# Shaping a minibinder against an MPN domain protein

The target, an MPN domain-containing protein from Sphingobacteriaceae: MNNLSKVSEIEVFFRPKYKASERPKMTSSKDAYLILIDVWKEGLMQFTEEFKVILLNSANRVLGIVDIAKGGKDYVPVDMKLIFSIALKASASKIILAHNHPSGSLVPSSADKQLTQKSIEASKVLDIEICDHIIVSNEGYFSFRDDGLM

The starting minibinder, 93 residues long: GVEYEITAELVSASTENGDRRETYRVNVRRTDDDGTKDLPVQLIIIYLPNGQVIFILRVRDIRMIFFVDDDDDDLREQLNAIADILELLVDFL

In silico complex, binder last:
């Protein structure tokens, strides 16, 4: 009979140094763009498509950012089940969707619009708000919310 | 049923521009009646001079960045959330 025991927990690797009020705060599409650019610097040099999700609490503070590279060696398809499962586990109340266009275009594709619509439909059931979908390129950014597409 | 084991091994530590950085090799192991599945994960912890802590996790084509408060309850809550997410990922991937 195998004696499988409960395994070790991850030990604390950090010292707590900041409070919830010190997390980055999202108040506009530009705020989202600026934090995405800081995180995306390494990815922009690779010129590959990436999909990102900004996880927010109810006070619009950033809990975290999830980044999925498309078409890589270890490809992971962008999937609403994965996105919302991560958001639920992180206790996010709101999310912002983002991706880049390596071409430089800021025009949403048909697929971008369909993903946005499907995400909004799912969010209503899960009580997680989709605040925006942001497209980023070397030319700047496009906001679905600011443009009235959502 | 299903059991999860998350292990971490410190690989390197450095200081850059006042930021203390630690890199860990993490493995997430799922064991069930059908066998064992392992998912390697890289964890980077960045300790900022202002006391903020940033967790960066890289697993396959997924990167996750979490911002952690210095409140002990928030730190424990974030660690639990990360563990839950890693267990989700070994199931999903």
């Amino acid at each position: 009979m195998n004696n499988l025991s409960k395994v070790s927990e991850i030990e604390v690797f950090f010292r707590p140094k900041y409070k919830a009020s010190e997390r980055p705060k999202m108040t506009s599409s530009k705020d989202a763009y600026l934090i995405l650019i800081d995180v995306w610097k390494e990815g922009l040099m690779q010129f590959t498509e990436e999909f990102k999700v900004i996880l927010l609490n109810s006070a619009n503070r950033v809990l975290g950012i999830v980044d999925i590279a498309k078409g890589g060696k270890d490809y992971v398809p962008v999937d609403m089940k994965l996105i919302f499962s991560i958001a639920l586990k992180a206790s996010a109340s709101k999310i912002i969707l983002a991706h880049n266009h390596p071409s430089g275009s800021l025009v949403p594709s048909s697929a971008d619009k369909q993903l946005t619509q499907k995400s909004i439909e799912a969010s209503k059931v899960l009580d997680i708000e989709i605040c925006d979908h942001i497209i980023v390129s070397n030319e700047g950014y496009f906001s679905f919310r600011d443009d009235g597409l959502m | 049923g299903v059991e999860y084991e998350i292990t971490a091994e410190l690989v390197s530590a450095s200081t850059e521009n006042g930021d203390r950085r630690e890199t860990y090799r993490v493995n997430v192991r799922r064991t069930d009646d059908d066998g064992t599945k392992d998912l390697p994960v890289q964890l980077i912890i960045i300790y900022l001079p202002n006391g903020q802590v940033i967790f960066i996790l890289r697993v396959r084509d997924i990167r996750m960045i979490f911002f952690v408060d210095d409140d002990d309850d928030d730190l424990r809550e974030q660690l639990n959330a990360i563990a839950d997410i890693l267990e989700l990922l070994v199931d999903f991937l």

The site centers on a target strand running from L63 to D67, which pairs with binder strand 5 through backbone hydrogen bonds. Binder helix 1 lies against the target helix bearing L82, I86 and K89, while binder D69 and D74 form salt bridges with target R23 in a nearby loop. All complexes here are computed models, and all binding outcomes are predictions rather than measurements.

Each mutant is made from the current lead, the best design so far, and compared with it. Residues belong to the binder unless assigned to the target.

## The flanks of the paired strand

Q52A shortens a strand 4 glutamine that grazes target Y18 and E22. Probably, it leaves the modeled binder holding the target more tightly. Alanine makes no lasting contact, but the pose shifts: F67 reaches target I65, and D69 and Q78 hydrogen-bond to the target backbone at R23 and L63, respectively. Less bulk may let the binder settle better. Q52A is carried forward.

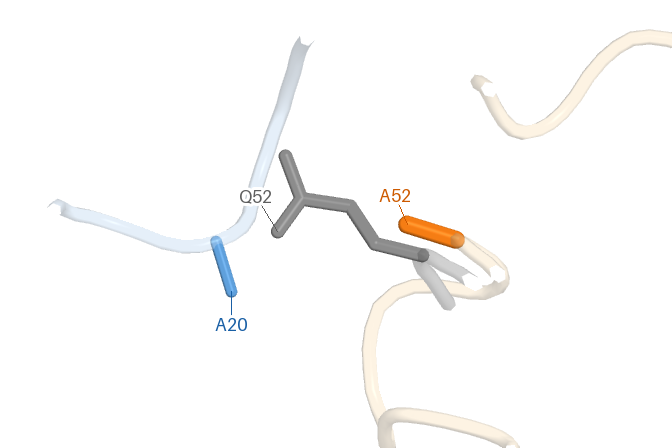
Q52A near target A20, with the old side chain gray, the new one orange and the target blue. Each close-up shows one of several predicted models, with close polar atoms joined by dashes; the discussion ignores those that don't recur across predictions.

A81R puts a long, charged side chain on helix 1, where alanine lightly touches target K89 and A90. The predicted consequence is that binding worsens. Arginine rests on target A90 and hydrogen-bonds to its backbone, but the binder shifts, suggesting too little room. A81 stays.

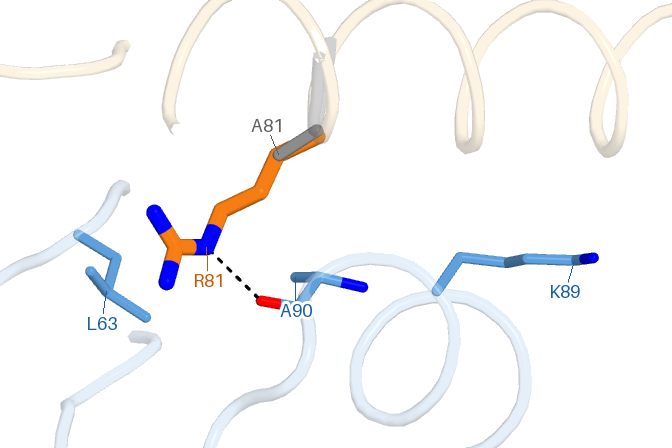
A81R beside target L63, K89 and A90.

R21K and Q42V alter an arginine resting on target F13 and a glutamine grazing target I10. When they enter the current lead, predicted binding holds about steady. K21 only brushes target E11, V42 has no lasting partner, and the pose shifts. Neither original contact seems essential, and the lead is unchanged.

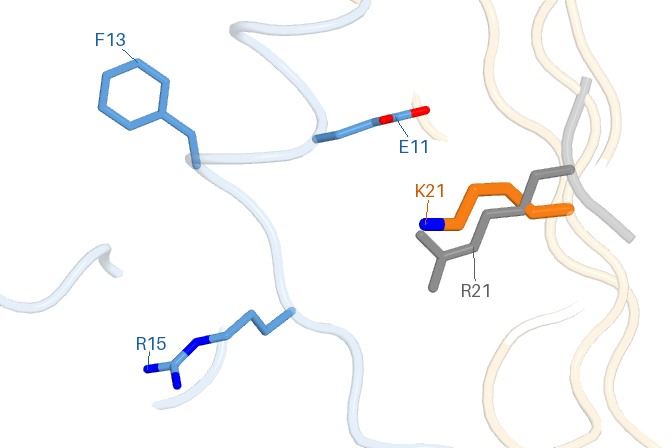
R21K beside target E11, F13 and R15.

## Strand 5 and its neighboring loops

R63L and D69Q remove charges that form salt bridges with target D67 and R23, respectively. With both in place, computed binding stays roughly level. L63 keeps the backbone pairing with target D67, and Q69 still lies against target R23. The two bridges appear dispensable, although a new one between E16 and target R15 may compensate. Neither mutation is kept.

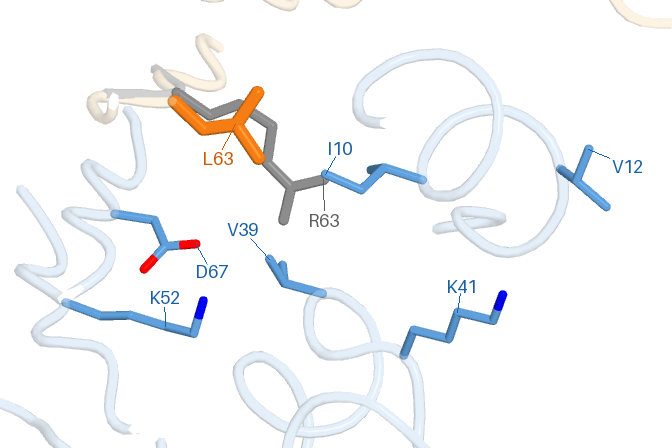
R63L among target V39, K41, K52 and D67.

R58G and F66H replace an arginine grazing target E9 and a phenylalanine grazing target L55, L63 and G64. Together they give a predicted affinity that is severely compromised. The new residues make only faint contacts, the pose shifts, and D74 loses its bridge to target R23. Glycine may loosen strand 4, or histidine may be too polar; the pair cannot separate these effects.

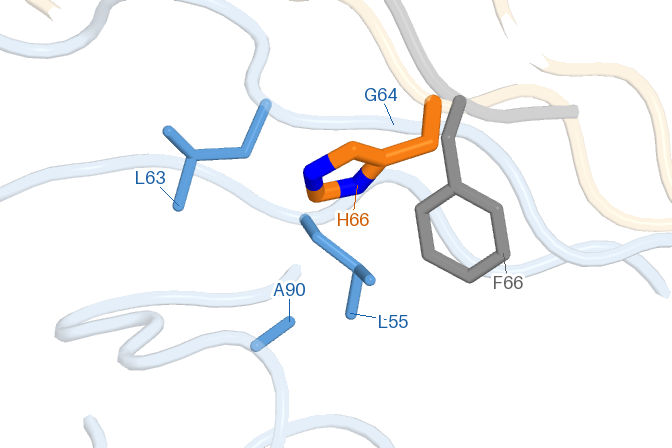
F66H beside target L55, L63, G64 and A90.

D61G changes a loop residue that hydrogen-bonds to the backbone of target A69 and Y75. One would expect this mutant to bind more weakly than the current lead. Glycine merely brushes target K70 in a shifted pose, perhaps because a more flexible loop anchors this end poorly.

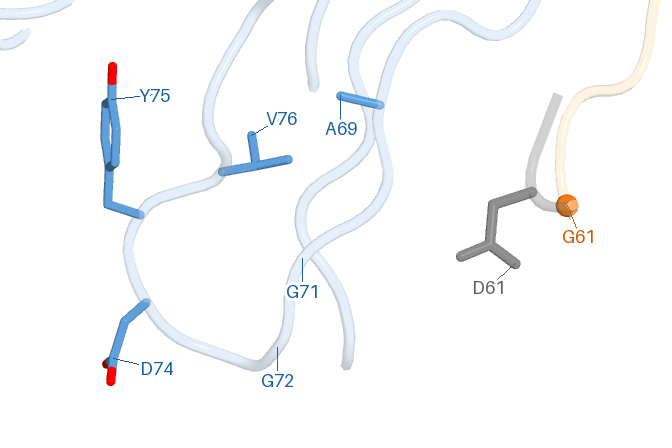
D61G near target A69, D74, Y75 and V76.

N50D changes a loop asparagine bonded to the backbone of target A20, while F66L replaces the ring near target L55, L63 and G64. In the model, the pair probably leaves the binder attached less tightly. D50 hydrogen-bonds to target S21 and L66 keeps the light contacts, but F67 loses target P24 and I35. Leucine may support its neighbor less well, though either mutation could be responsible.

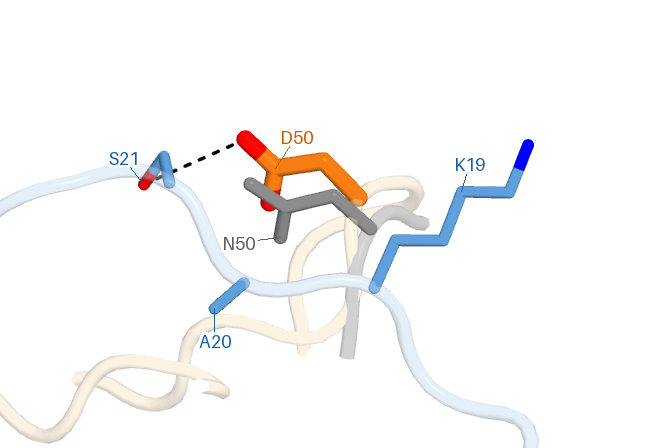
N50D beside target K19, A20 and S21.

R63H replaces the arginine bridging to target D67, and I85N replaces an isoleucine nestled against target I86 and K89. The computed consequence is that binding worsens sharply. Both positions keep those neighbors, but the salt bridge goes, the pose shifts and D61 loses its hydrogen bonds to the target. Since leucine is tolerated at 63, polar asparagine against a hydrophobic surface is a plausible, unproven cause.

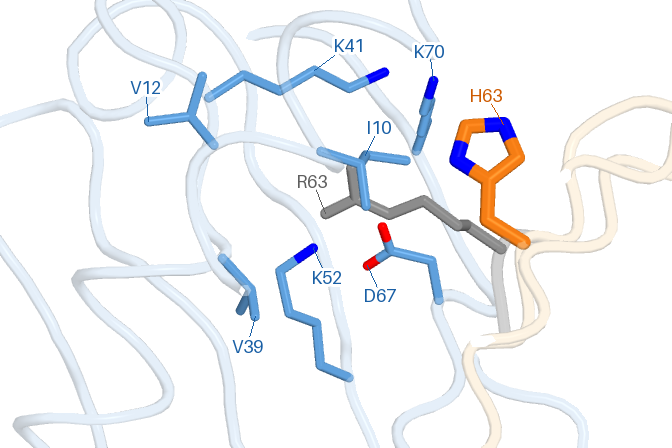
R63H among target V39, K52, D67 and K70.

R21Y and I62R change residues lying against target F13 and V76, respectively. When they are introduced, predicted binding improves. Y21 rests on target E11, while R62 lies along target D67 and hydrogen-bonds to the backbone of target I68. The shifted pose gives up the D61 hydrogen bonds and the R63 salt bridge. Arginine may suit the acidic surroundings, but neither mutation is tested alone. Both join Q52A in the current lead.

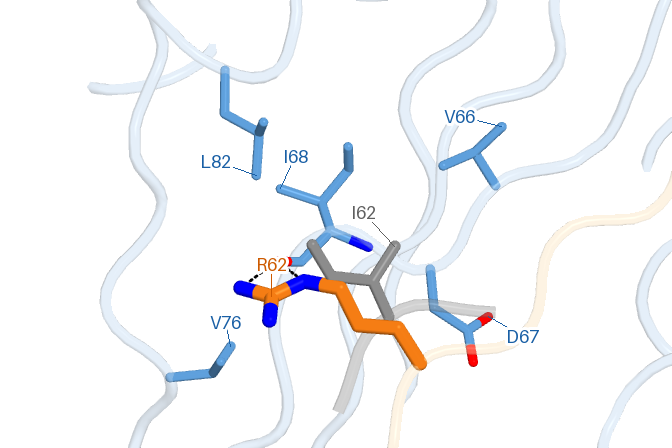
I62R beside target V66, D67, I68 and V76.

N50Q lengthens the residue contacting target A20 and S21, and F66D replaces a ring now resting on target V66. The resulting affinity is predicted to be badly compromised. No reliable bound arrangement emerges, so new contacts cannot be assigned. Placing a charge in hydrophobic surroundings is one likely cost.

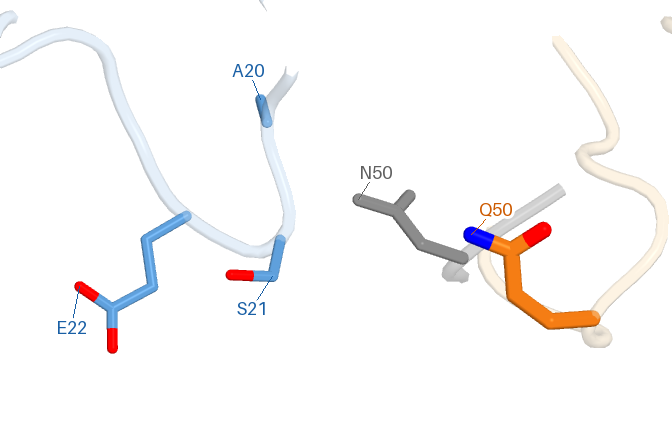
N50Q beside target A20, S21 and E22.

F66V and F67W change both adjacent rings: F66 touches target V66, while F67 fits among target Y18, P24, V62 and I65. One would expect far weaker binding from this mutant. Both new residues only skim target L63 and G64, and position 67 loses its packing and backbone hydrogen bonds. Tryptophan may be too large, although valine could share the blame.

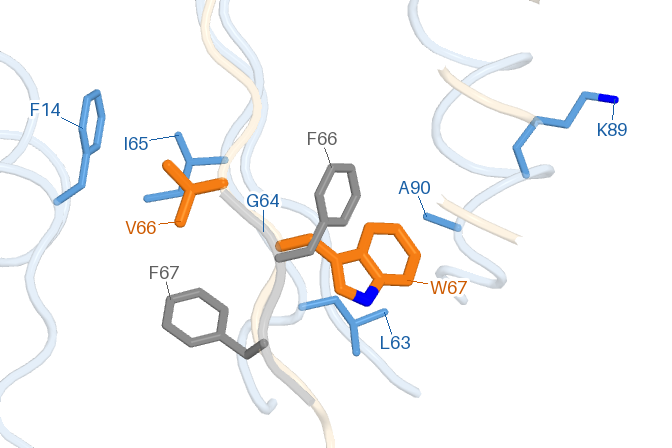
F67W and F66V near target F14, L63, G64 and I65.

## Helix 1 and the outer strands

V11T alters a strand 1 residue with no stable target contact, and I85V trims the side chain against target I86 and K89. Probably, the pair loosens binding in the model. The pose shifts and V85 retains only target I86, suggesting that reduced hydrophobic coverage matters.

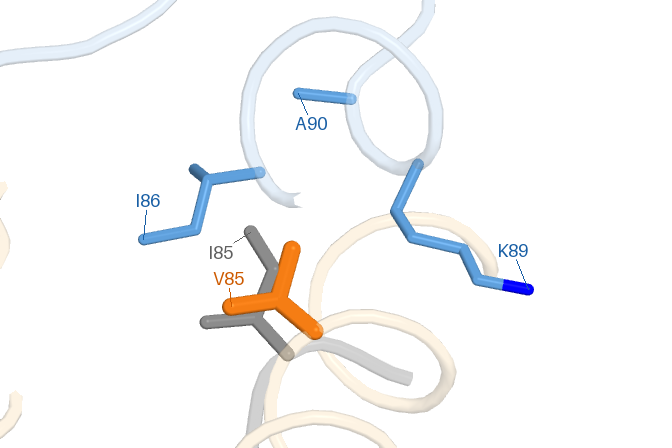
I85V beside target I86, K89 and A90.

A81L enlarges the alanine near target K89 and A90. Here the prediction is that binding worsens. Leucine makes no closer contact, while D74 loses target R23 and Q78 loses target L63. As with arginine, bulk at 81 seems to disturb the seating of the helix.

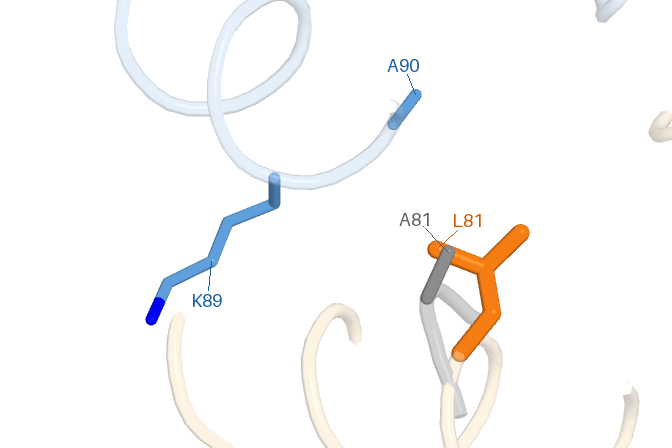
A81L beside target K89 and A90.

V11I enlarges the valine that lacks a regular target partner. When it enters the current lead, modeled binding holds about steady. Isoleucine finds no partner either, which points toward I85V as the cause of the earlier decline. The lead keeps valine.

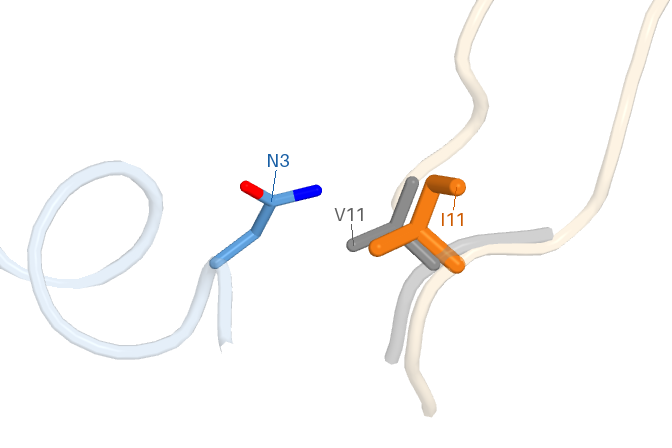
V11I near target N3.

V11Q makes that same position polar, and T23Y replaces a threonine grazing target V7. With both in place, predicted binding stays roughly level. Neither new residue engages the target steadily, so both positions appear peripheral. Neither mutation is kept.

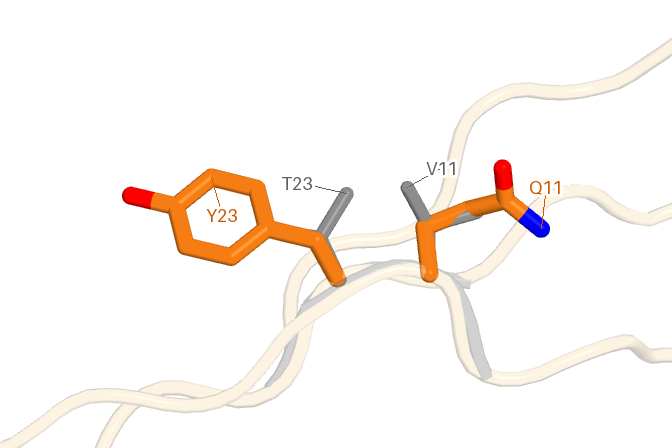
T23Y and V11Q, with no target residue close enough to draw.

## The strand's center and the target loop

F66Y adds a hydroxyl to the ring against target V66. This mutation gives a lower computed affinity. Tyrosine only skims that residue, and Q78 loses its bond to target L63. Even a small polar addition seems to fit poorly.

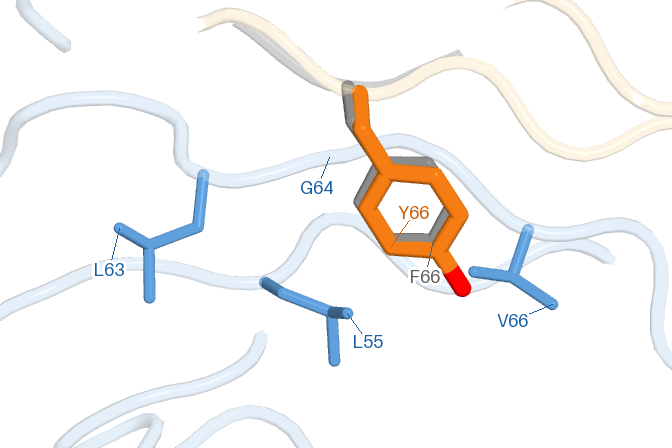
F66Y beside target L55, L63, G64 and V66.

N50L and D74Y replace the asparagine contacting target A20 and S21 and the aspartate bridging to target R23. One would expect this mutant to bind more weakly than the current lead. Neither replacement keeps a stable contact, and Q78 again loses target L63. The missing polar links probably explain the decline, though their shares are unknown.

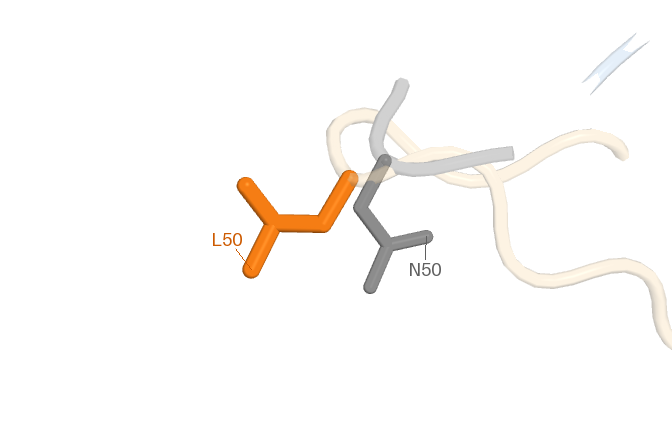
N50L, with no target residue close enough to draw.

F66R exchanges the ring on target V66 for a flexible, positive side chain. It probably leaves the modeled binder far less tightly bound. The binder adopts a different pose, with arginine just brushing target L63, G64 and I65. Every mutant altering F66 fares worse, consistent with a need for both its shape and its nonpolar character.

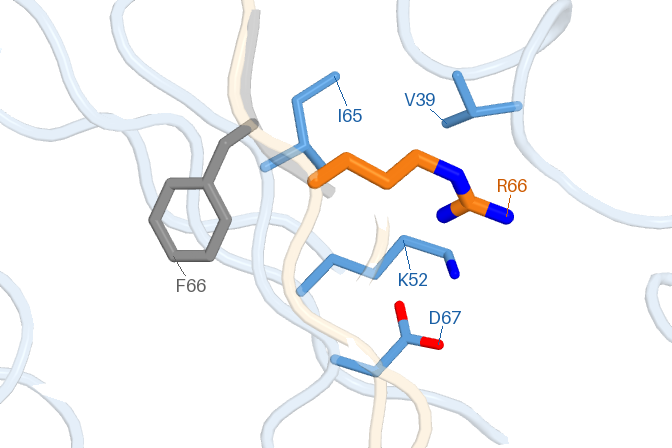
F66R near target V39, K52, I65 and D67.

## The whole interface

The best design carries R21Y, Q52A and I62R. It is predicted to bind far better than the starting design, with a confidently modeled interface.

Its sequence: GVEYEITAELVSASTENGDRYETYRVNVRRTDDDGTKDLPVQLIIIYLPNGAVIFILRVRDRRMIFFVDDDDDDLREQLNAIADILELLVDFL

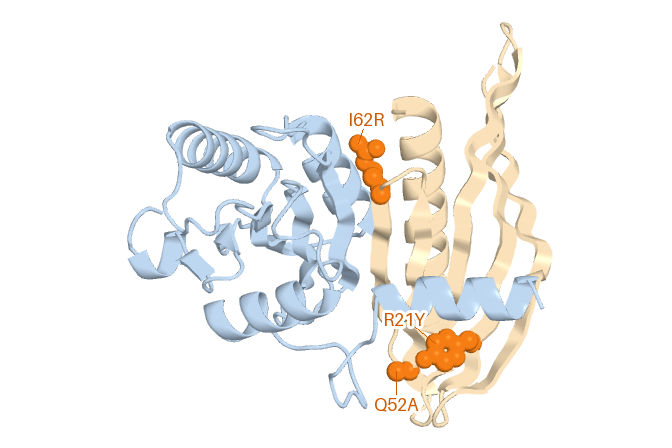
The final complex, with the target pale blue, the binder pale orange and the mutated side chains as orange spheres.

The predictions favor a binder strand that pairs with the target backbone through positions 63, 65 and 67, with hydrophobic M64 and I65 and phenylalanine at both 66 and 67. On helix 1, they favor a small alanine at 81, with nonpolar I85, L88 and F92 covering the target helix. Around this core, they favor alanine at 52, the combination of Y21 and R62, and polar links from N50, D74 and Q78.

Positions 11 and 23 appear tolerant, as do the side chains at 63 and 69. The changes to avoid, by these predictions, are replacing F66, adding bulk at 81 and putting glycine at 61. On the less certain evidence of paired mutations, they also disfavor tryptophan at 67, a smaller or polar residue at 85, and losing the polar contacts at 50 and 74.